# Tuning a minibinder against a Cyanovirin-N domain-containing protein

The target was a Cyanovirin-N domain-containing protein from Cyanophyceae, possibly a single domain of it: MNKFSLGLSLSCALIGASLLWSPPKAQAESCNYFAGTAVAGQAVNVDLCSISRASARSVNFVYYLGNEKVVSQANCQNGTWTTFPEKQVHRPQSRATQRMLEVVCSYNGGNNAAFVFDPPSNVRNSPNGTVLCTINSPTTINIYGSAGPWYYTDVCGSIGVIHSSQLKF

The starting design was a helical minibinder of 70 residues: MTEDQKKLKRVFLHNLADGDEKGFIENVKKVLGDKVTEEKLEEFVKIFREIIENPKRMEELLKEALKIIS

In silico complex, binder last:
């Protein structure tokens, strides 16, 4: 069992074969994005539900370094973020913090819906990457922003990406 | 933990996540001001480097650092 998906059902039948039981509050778990580990090995988890655009260049968000809650504002123009209350500016020094900024800066506001209109439609762990799950029936899914033609979604039970060619907004 | 210990711990955690010793030094001085002598700062930097070299000792070594300003 993968720690990342602990207690959260996966969306391929939402791991129907892999999980007998799904947690009753999928919404809370669906806001968590595990971006990887930072330089000294701390887990980086982004709270996708905390993401709020403050201006054209600035996005407020919360992430966790291990268990430490960090209130932050990204500067998406120069690829940095400021942590509070100390007001320290950071640049990504790990793949995890780079992924964090990519997600935060591509976010288009709260939950948006898109219709998956031409299944089967693959949802992947990264652009052109490994399939996390496949959507087999037309359905509406939550969208958490984009990176080029790839849209972030939680339909698999963890954050994945789906190509815009499969979506109608 | 005291307020100074909480501030120091956060400065450690954030700058360790970046591997940023220069930023660590600047931020320790910023948040602790006159409460940190050059001798204490040298001790904190030594601990910072030791954690980078051996991340599994982070919890132990952070506890040692916090005692320096207890």
């Amino acid at each position: 069992m993968n720690k990342f998906s602990l207690g959260l059902s996966l969306s391929c039948a939402l791991i129907g074969a892999s999980l007998l039981w799904s947690p009753p509050k999928a919404q809370a778990e669906s806001c968590n994005y595990f971006a990887g580990t930072a330089v000294a090995g701390q887990a980086v988890n982004v709270d996708l539900c905390s993401i709020s655009r403050a201006s054209a260049r600035s996005v407020n968000f919360v992430y966790y370094l291990g268990n430490e809650k960090v209130v932050s504002q990204a500067n998406c123009q120069n690829g940095t973020w400021t942590t509070f209350p100390e007001k320290q500016v950071h640049r990504p020094q790990s793949r995890a913090t780079q992924r964090m900024l990519e997600v935060v800066c591509s976010y288009n506001g709260g939950n948006n819906a898109a219709f998956v209109f031409d299944p089967p439609s693959n949802v992947r762990n990264s652009p052109n990457g490994t399939v996390l799950c496949t959507i087999n029936s037309p359905t509406t899914i939550n969208i958490y922003g984009s990176a080029g033609p790839w849209y972030y979604t939680d339909v698999c039970g963890s954050i994945g990406v789906i190509h815009s060619s499969q979506l109608k907004f | 933990m005291t307020e100074d210990q909480k501030k120091l711990k956060r400065v450690f955690l954030h700058n360790l996540a970046d591997g940023d010793e220069k930023g660590f030094i600047e931020n320790v001085k910023k948040v602790l001001g006159d409460k940190v002598t050059e001798e204490k700062l040298e001790e904190f930097v030594k601990i910072f480097r030791e954690i980078i070299e051996n991340p599994k000792r982070m919890e132990e070594l952070l506890k040692e650092a916090l005692k320096i300003i207890s």

The site lay across the target's strands and adjoining loops. The binder's first helix made most of the contacts, meeting the target's acidic E68 and E86, a largely nonpolar patch at L65, V70 and T83, and loop residues V39, A40 and Q93. Binder N27 reached target Q88, while binder P55 and M58 rested against target A40.

All structures and outcomes here were predicted by computation, and none was checked by experiment. Each round mutated the incumbent, the best design so far, and mutations were carried forward only if the variant replaced it.

## 1. D to H at position 18

Binder D18, in the first helix, lay against target Q93. With histidine in its place, predicted binding was essentially unchanged, and the starting design remained the incumbent. H18 touched and hydrogen-bonded to target Q93 and T97, including the backbone of Q93. The cost of stripping water from these polar groups may have offset the added bonds.

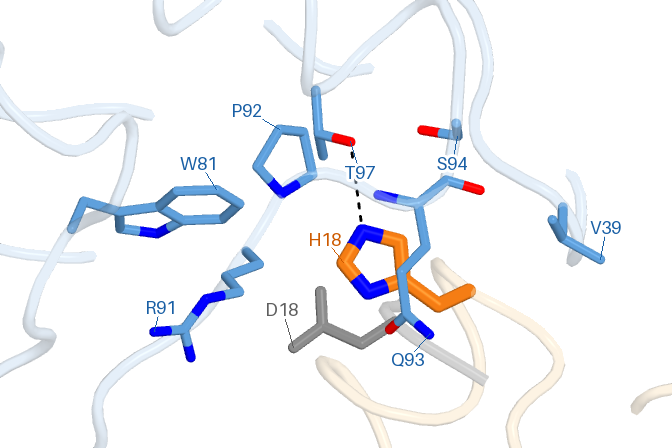
D to H at position 18, with the old side chain in gray, the new one in orange and target residues, including Q93, S94 and T97, in blue. Only one of the repeated predictions is pictured each time, with dashes for its possible hydrogen bonds; a bond that most other predictions lack is treated as absent in the text.

## 2. G to Q at position 19

Binder G19, in the loop after the first helix, only grazed target V39. The glutamine variant ranked far lower and could not be placed reliably on the target. Glycine allows backbone angles that strain other residues, so the turn may have depended on it.

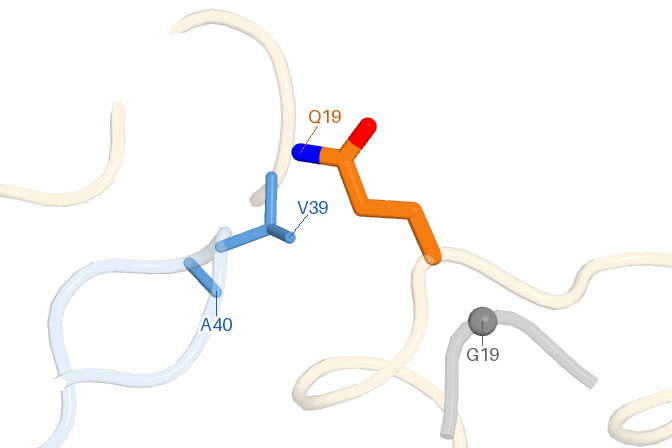
G to Q at position 19, beside target V39 and A40.

## 3. D to T at position 18

Threonine replaced the binder aspartate that leaned on target Q93. Predicted binding was greatly reduced, and no dependable arrangement of the complex emerged. Threonine branches close to the backbone and may have fitted this helix end poorly, while offering neither charge nor extra reach.

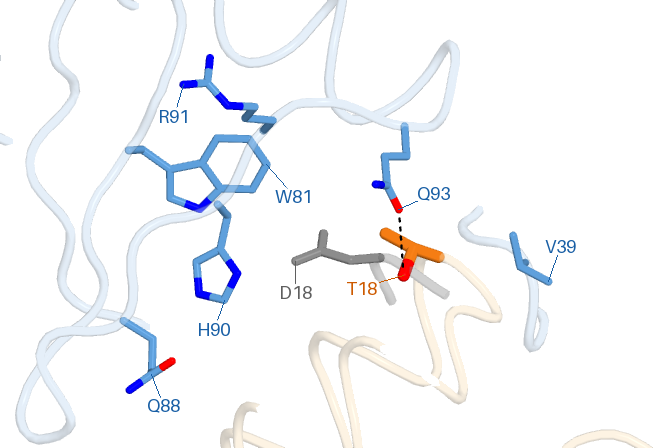
D to T at position 18, with target W81, H90 and Q93.

## 4. D to E at position 18

This mutation lengthened the binder side chain beside target Q93 by one methylene and kept its charge. The variant ranked far higher and became the incumbent.

E18 lay against target P92, Q93 and T97, hydrogen-bonding to the backbone of Q93 and S94 and to the side chains of S94 and T97. Binder D20 also gained a hydrogen bond to target Q93. The extra length probably brought the carboxylate within reach of backbone amides and hydroxyls, both good partners for a negative charge.

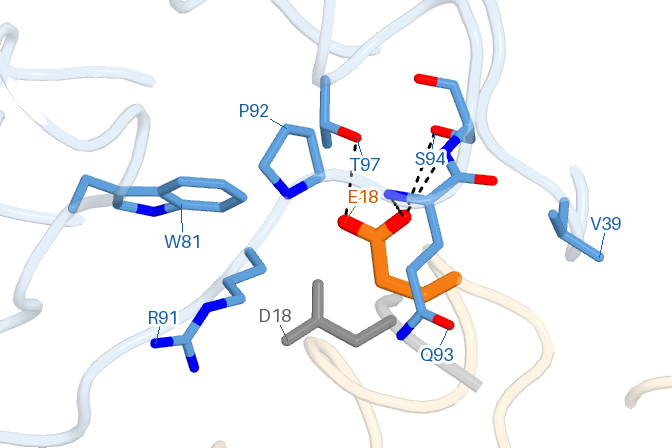
D to E at position 18, with target P92, Q93, S94 and T97.

## 5. R to N at position 10 and P to W at position 55

Binder R10, in the first helix, formed salt bridges with target E68 and E86, touched V70 and hydrogen-bonded to the backbone of K69 and F84. P55, in a binder loop, rested on target A40. Together the mutations sharply reduced predicted binding.

The binder shifted, with N10 scarcely reaching target P85 and E86 and W55 covering target A40 and G41. Losing the arginine's network was a plausible cause, though the bulky tryptophan could also have contributed.

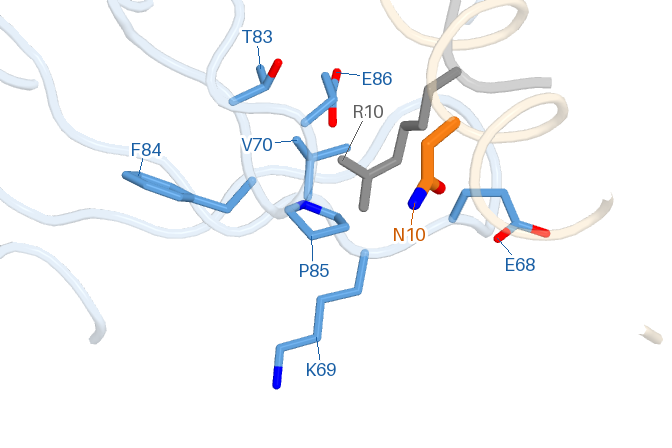
R to N at position 10, with target E68, K69, F84, P85 and E86.

## 6. E to R at position 18 and V to I at position 31

Binder E18 was bonded to target Q93, S94 and T97, and V31, in the binder's second helix, touched target Q88. This pair ranked far below the incumbent.

R18 held on to target Q93 alone, I31 hardly met target Q88, and binder D20 lost its contact. Arginine donates hydrogen bonds where glutamate accepts them, which probably suited this loop poorly, but its effect was not separated from that of I31.

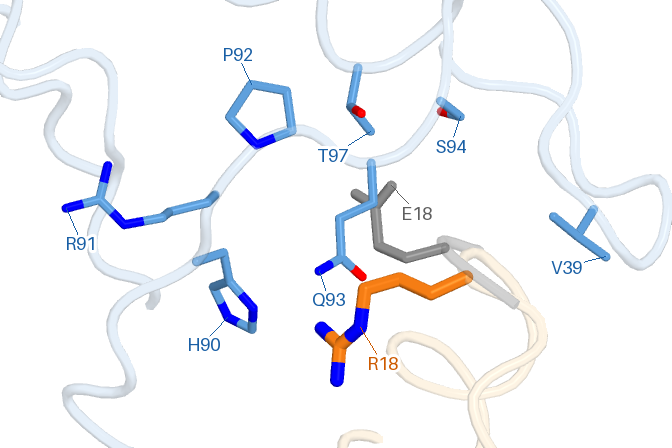
E to R at position 18, near target Q93, S94 and T97.

## 7. L to A at position 13

In the first helix, binder L13 pressed against target E68 while its backbone hydrogen-bonded to target Q42. Alanine reduced predicted binding.

The backbone bond survived, but the side-chain contact vanished. Binder K9 also lost its salt bridge to target E68, and binder R10 let go of target K69 and V70. Leucine's bulk seemed to help position its charged neighbors.

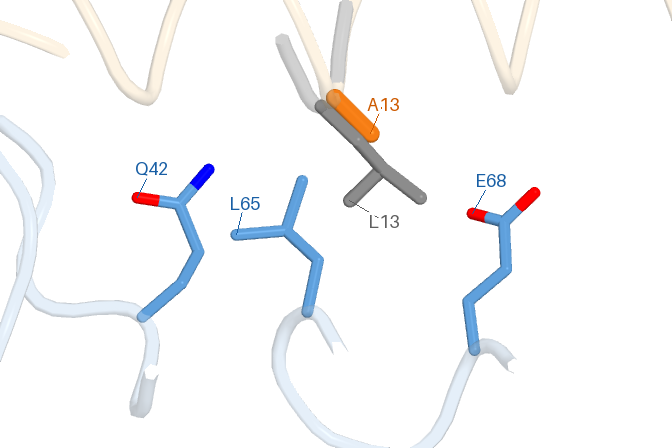
L to A at position 13, with target Q42, L65 and E68.

## 8. R to I at position 10 and P to V at position 55

Binder R10 bridged target E68 and E86, and binder P55 sat against target A40. The double mutant ranked far lower, with no trustworthy placement on the target. Isoleucine cannot form salt bridges and valine lacks proline's backbone restraint, so either could have been responsible.

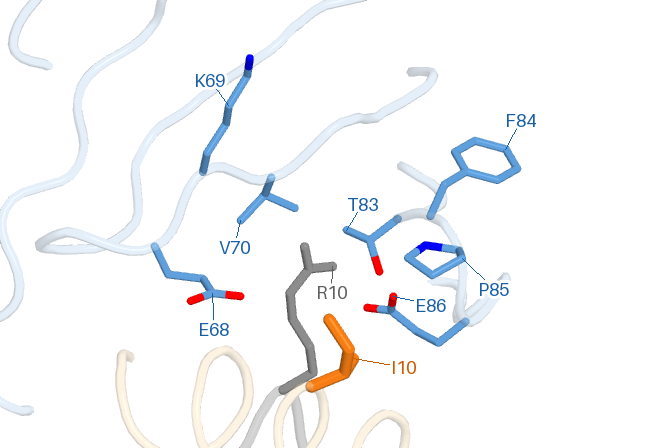
R to I at position 10, laid onto the incumbent's pose, with target E68, V70 and E86.

## 9. P to V at position 55

Here the binder proline touching target A40 was mutated alone. Predicted binding was again greatly reduced, and the binding geometry was uncertain. Proline's ring may have held the loop before the fourth helix in shape. Because valine alone sufficed for a large loss, the previous round revealed little about isoleucine at position 10.

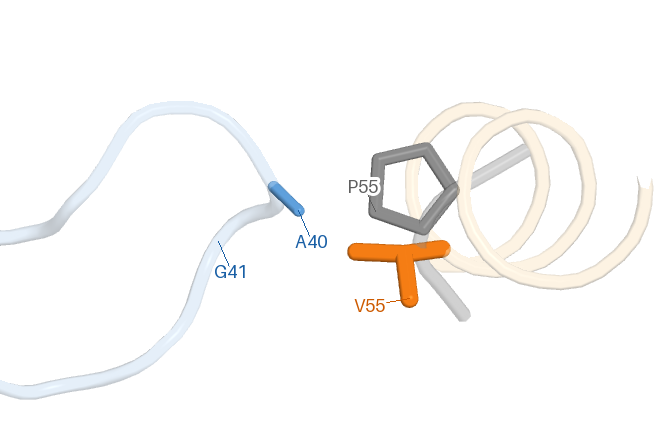
P to V at position 55, laid onto the incumbent's pose, beside target A40 and G41.

## 10. N to H at position 15

Binder N15, in the first helix, had no consistent contact with the target. The histidine variant ranked about level with the incumbent and was not kept. H15 formed a hydrogen bond to target Q88, perhaps worth little more than the bonds to water it replaced.

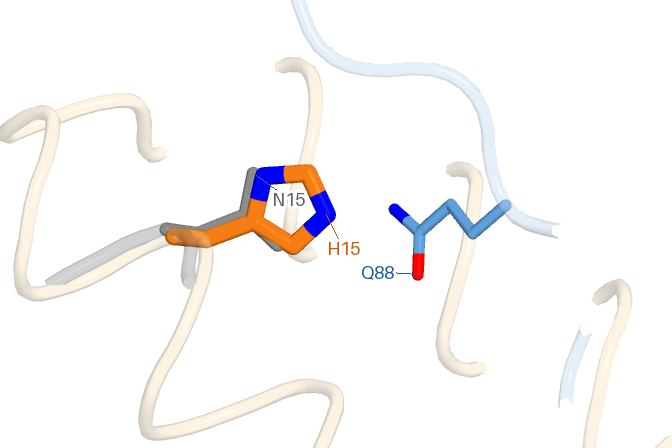
N to H at position 15, with target Q88.

## 11. K to L at position 9 and E to K at position 64

K9, in the binder's first helix, formed a salt bridge with target E68, whereas E64, in its fourth, made no lasting target contact. The variant ranked much lower.

L9 only brushed target E68, K64 stayed clear of the interface, and binder D20 lost target Q93. A new hydrogen bond from binder N27 to target Q88 did not compensate. The missing salt bridge may have mattered, although an effect of K64 on the binder's own fold could not be excluded.

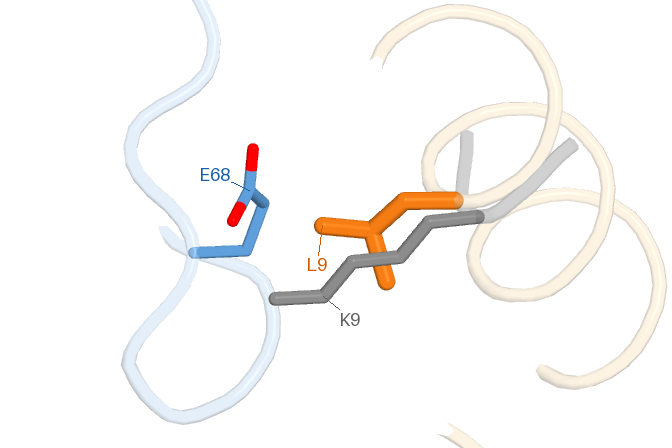
K to L at position 9, with target E68.

## 12. I to Y at position 51 and M to N at position 58

Binder I51, in the third helix, skimmed target A40, and binder M58, in the fourth, nestled against target A40 and Q42. A large reduction in predicted binding followed, leaving no reliable picture of the complex. Short, polar asparagine may have given up methionine's packing, or tyrosine may have crowded its surroundings.

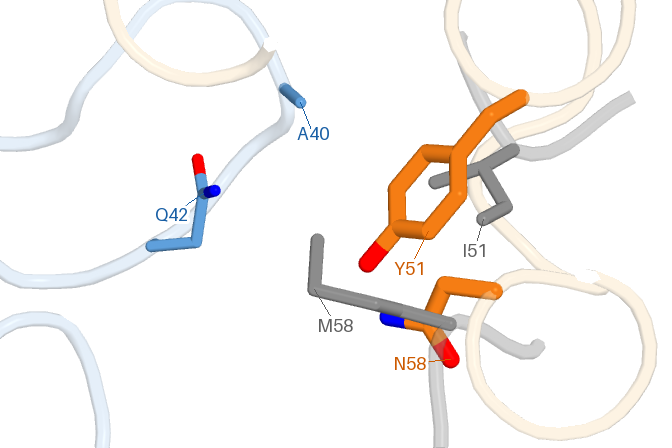
I to Y at position 51 and M to N at position 58, with target A40 and Q42.

## 13. I to F at position 52

Binder I52, in the third helix, made only glancing contact with target V39 and A40. Phenylalanine left predicted binding about the same, so the incumbent stood. The ring settled against both residues, but binder P55 lost its packing with target A40, as did binder D20 with target Q93. The gains and losses may have cancelled.

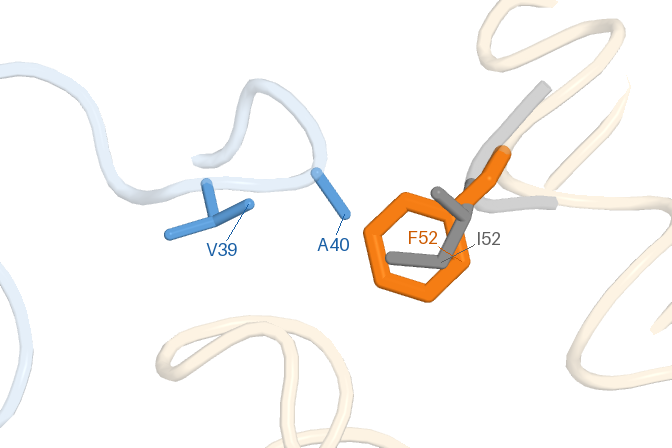
I to F at position 52, beside target V39 and A40.

## 14. A to I at position 17 and M to I at position 58

Binder A17, in the first helix, touched target L65 and shared a backbone-to-backbone hydrogen bond with target V39. Binder M58 contacted target A40 and Q42. With isoleucine at both positions, the design ranked far lower and had no well-defined docking.

The close approach of the backbones probably left little room at position 17. However, replacing flexible methionine with a branched residue could also have explained the loss.

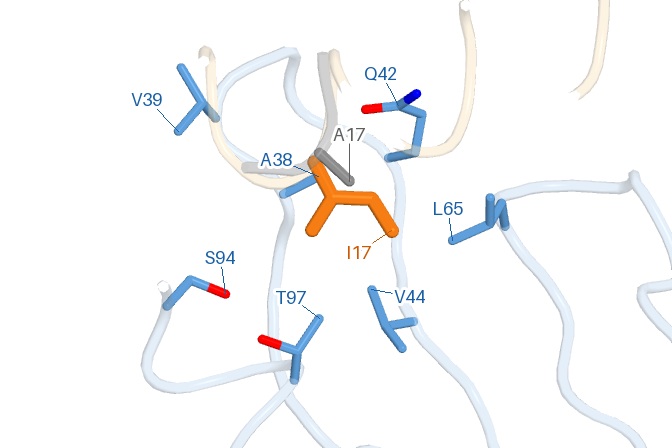
A to I at position 17, with target V39, Q42 and L65.

## 15. H to L at position 14 and N to H at position 15

Binder H14, in the first helix, hydrogen-bonded to target Y63 and lay against V70, T83 and H90, while binder N15 had no regular partner. Predicted binding improved, and this variant became the incumbent.

L14 fitted against target V70, T83 and E86, and H15 against target Q88 and H90. Binder E18 gained contact with target W81, and binder K30 bonded to the backbone of target E86. A few contacts went, including the salt bridge from binder K9, which was evidently dispensable here.

Leucine plausibly suited the nonpolar patch better than histidine. Since H15 alone had made no clear difference, the gain likely came from L14 or from the two acting together.

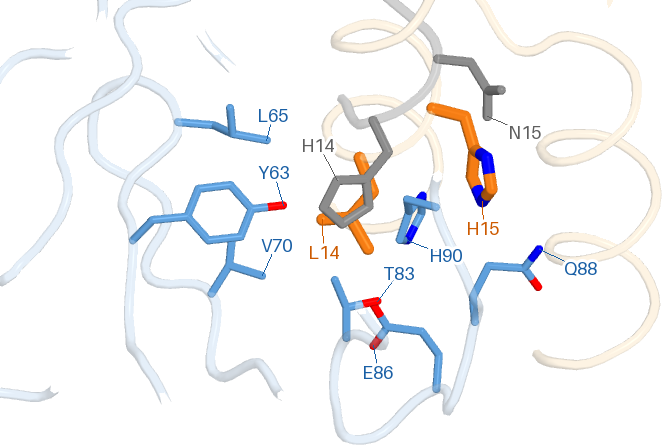
H to L at position 14 and N to H at position 15, with target Y63, V70, T83, Q88 and H90.

## 16. R to H at position 10 and L to H at position 14

Binder R10 still paired with target E68 and E86 and bonded to the backbone of K69 and F84, while binder L14 covered target V70, T83 and E86. The two histidines greatly reduced predicted binding.

H10 kept the bond to target F84 but made hydrogen bonds in place of the salt bridges, and H14 touched only target H90. Binder H15 and E18 also lost some packing. Shorter and mostly neutral, histidine was probably a poor substitute for arginine, although the simultaneous loss of leucine prevented assigning the whole effect to it.

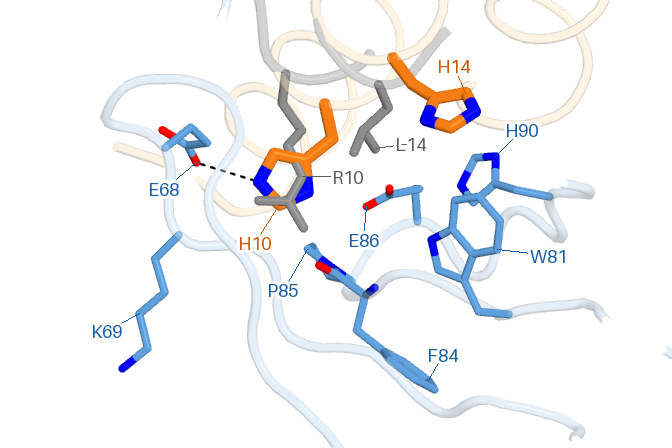
R to H at position 10 and L to H at position 14, with target E68, F84, E86 and H90.

## The final design and what the target wanted

The best design came from round 15 and ranked far higher than the start. It carried H to L at position 14, N to H at position 15 and D to E at position 18, and its interface was predicted with confidence.

Final sequence: MTEDQKKLKRVFLLHLAEGDEKGFIENVKKVLGDKVTEEKLEEFVKIFREIIENPKRMEELLKEALKIIS

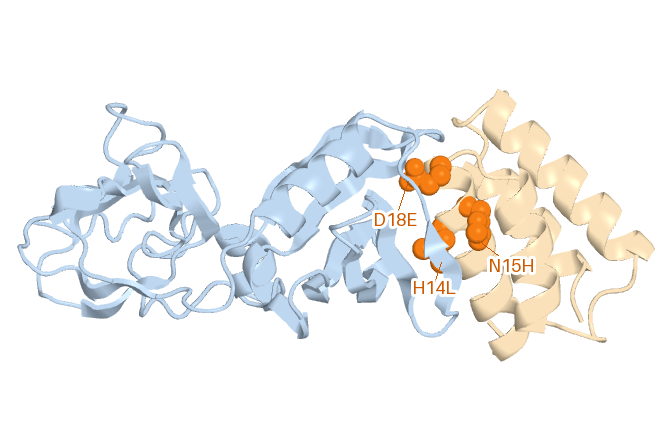
The final complex, with the target in pale blue, the binder in pale orange and the side chains that differ from the start as orange spheres.

The predictions favored a binder whose first helix matched three neighboring surfaces. At position 10, a long, positive arginine spanned target E68 and E86, apparently supported by leucine at 13. Leucine at 14 covered target V70 and T83, accompanied by histidine at 15 against target Q88 and H90. At 18, glutamate offered the reach and hydrogen-bond acceptors for target Q93 and T97, and was the only single mutation to improve predicted binding.

Around target V39 and A40, the predictions favored keeping the binder's loop residues G19 and P55. They also leaned toward a small A17 and a flexible, nonpolar M58, although these, like R10, were changed only in pairs. The changes to avoid were replacing those loop residues, trimming L13, putting threonine at 18 and, less certainly, removing the charge at 10 or reversing it at 18. Extra contacts alone did not ensure a higher rank, as the single histidine mutations at 15 and 18 showed.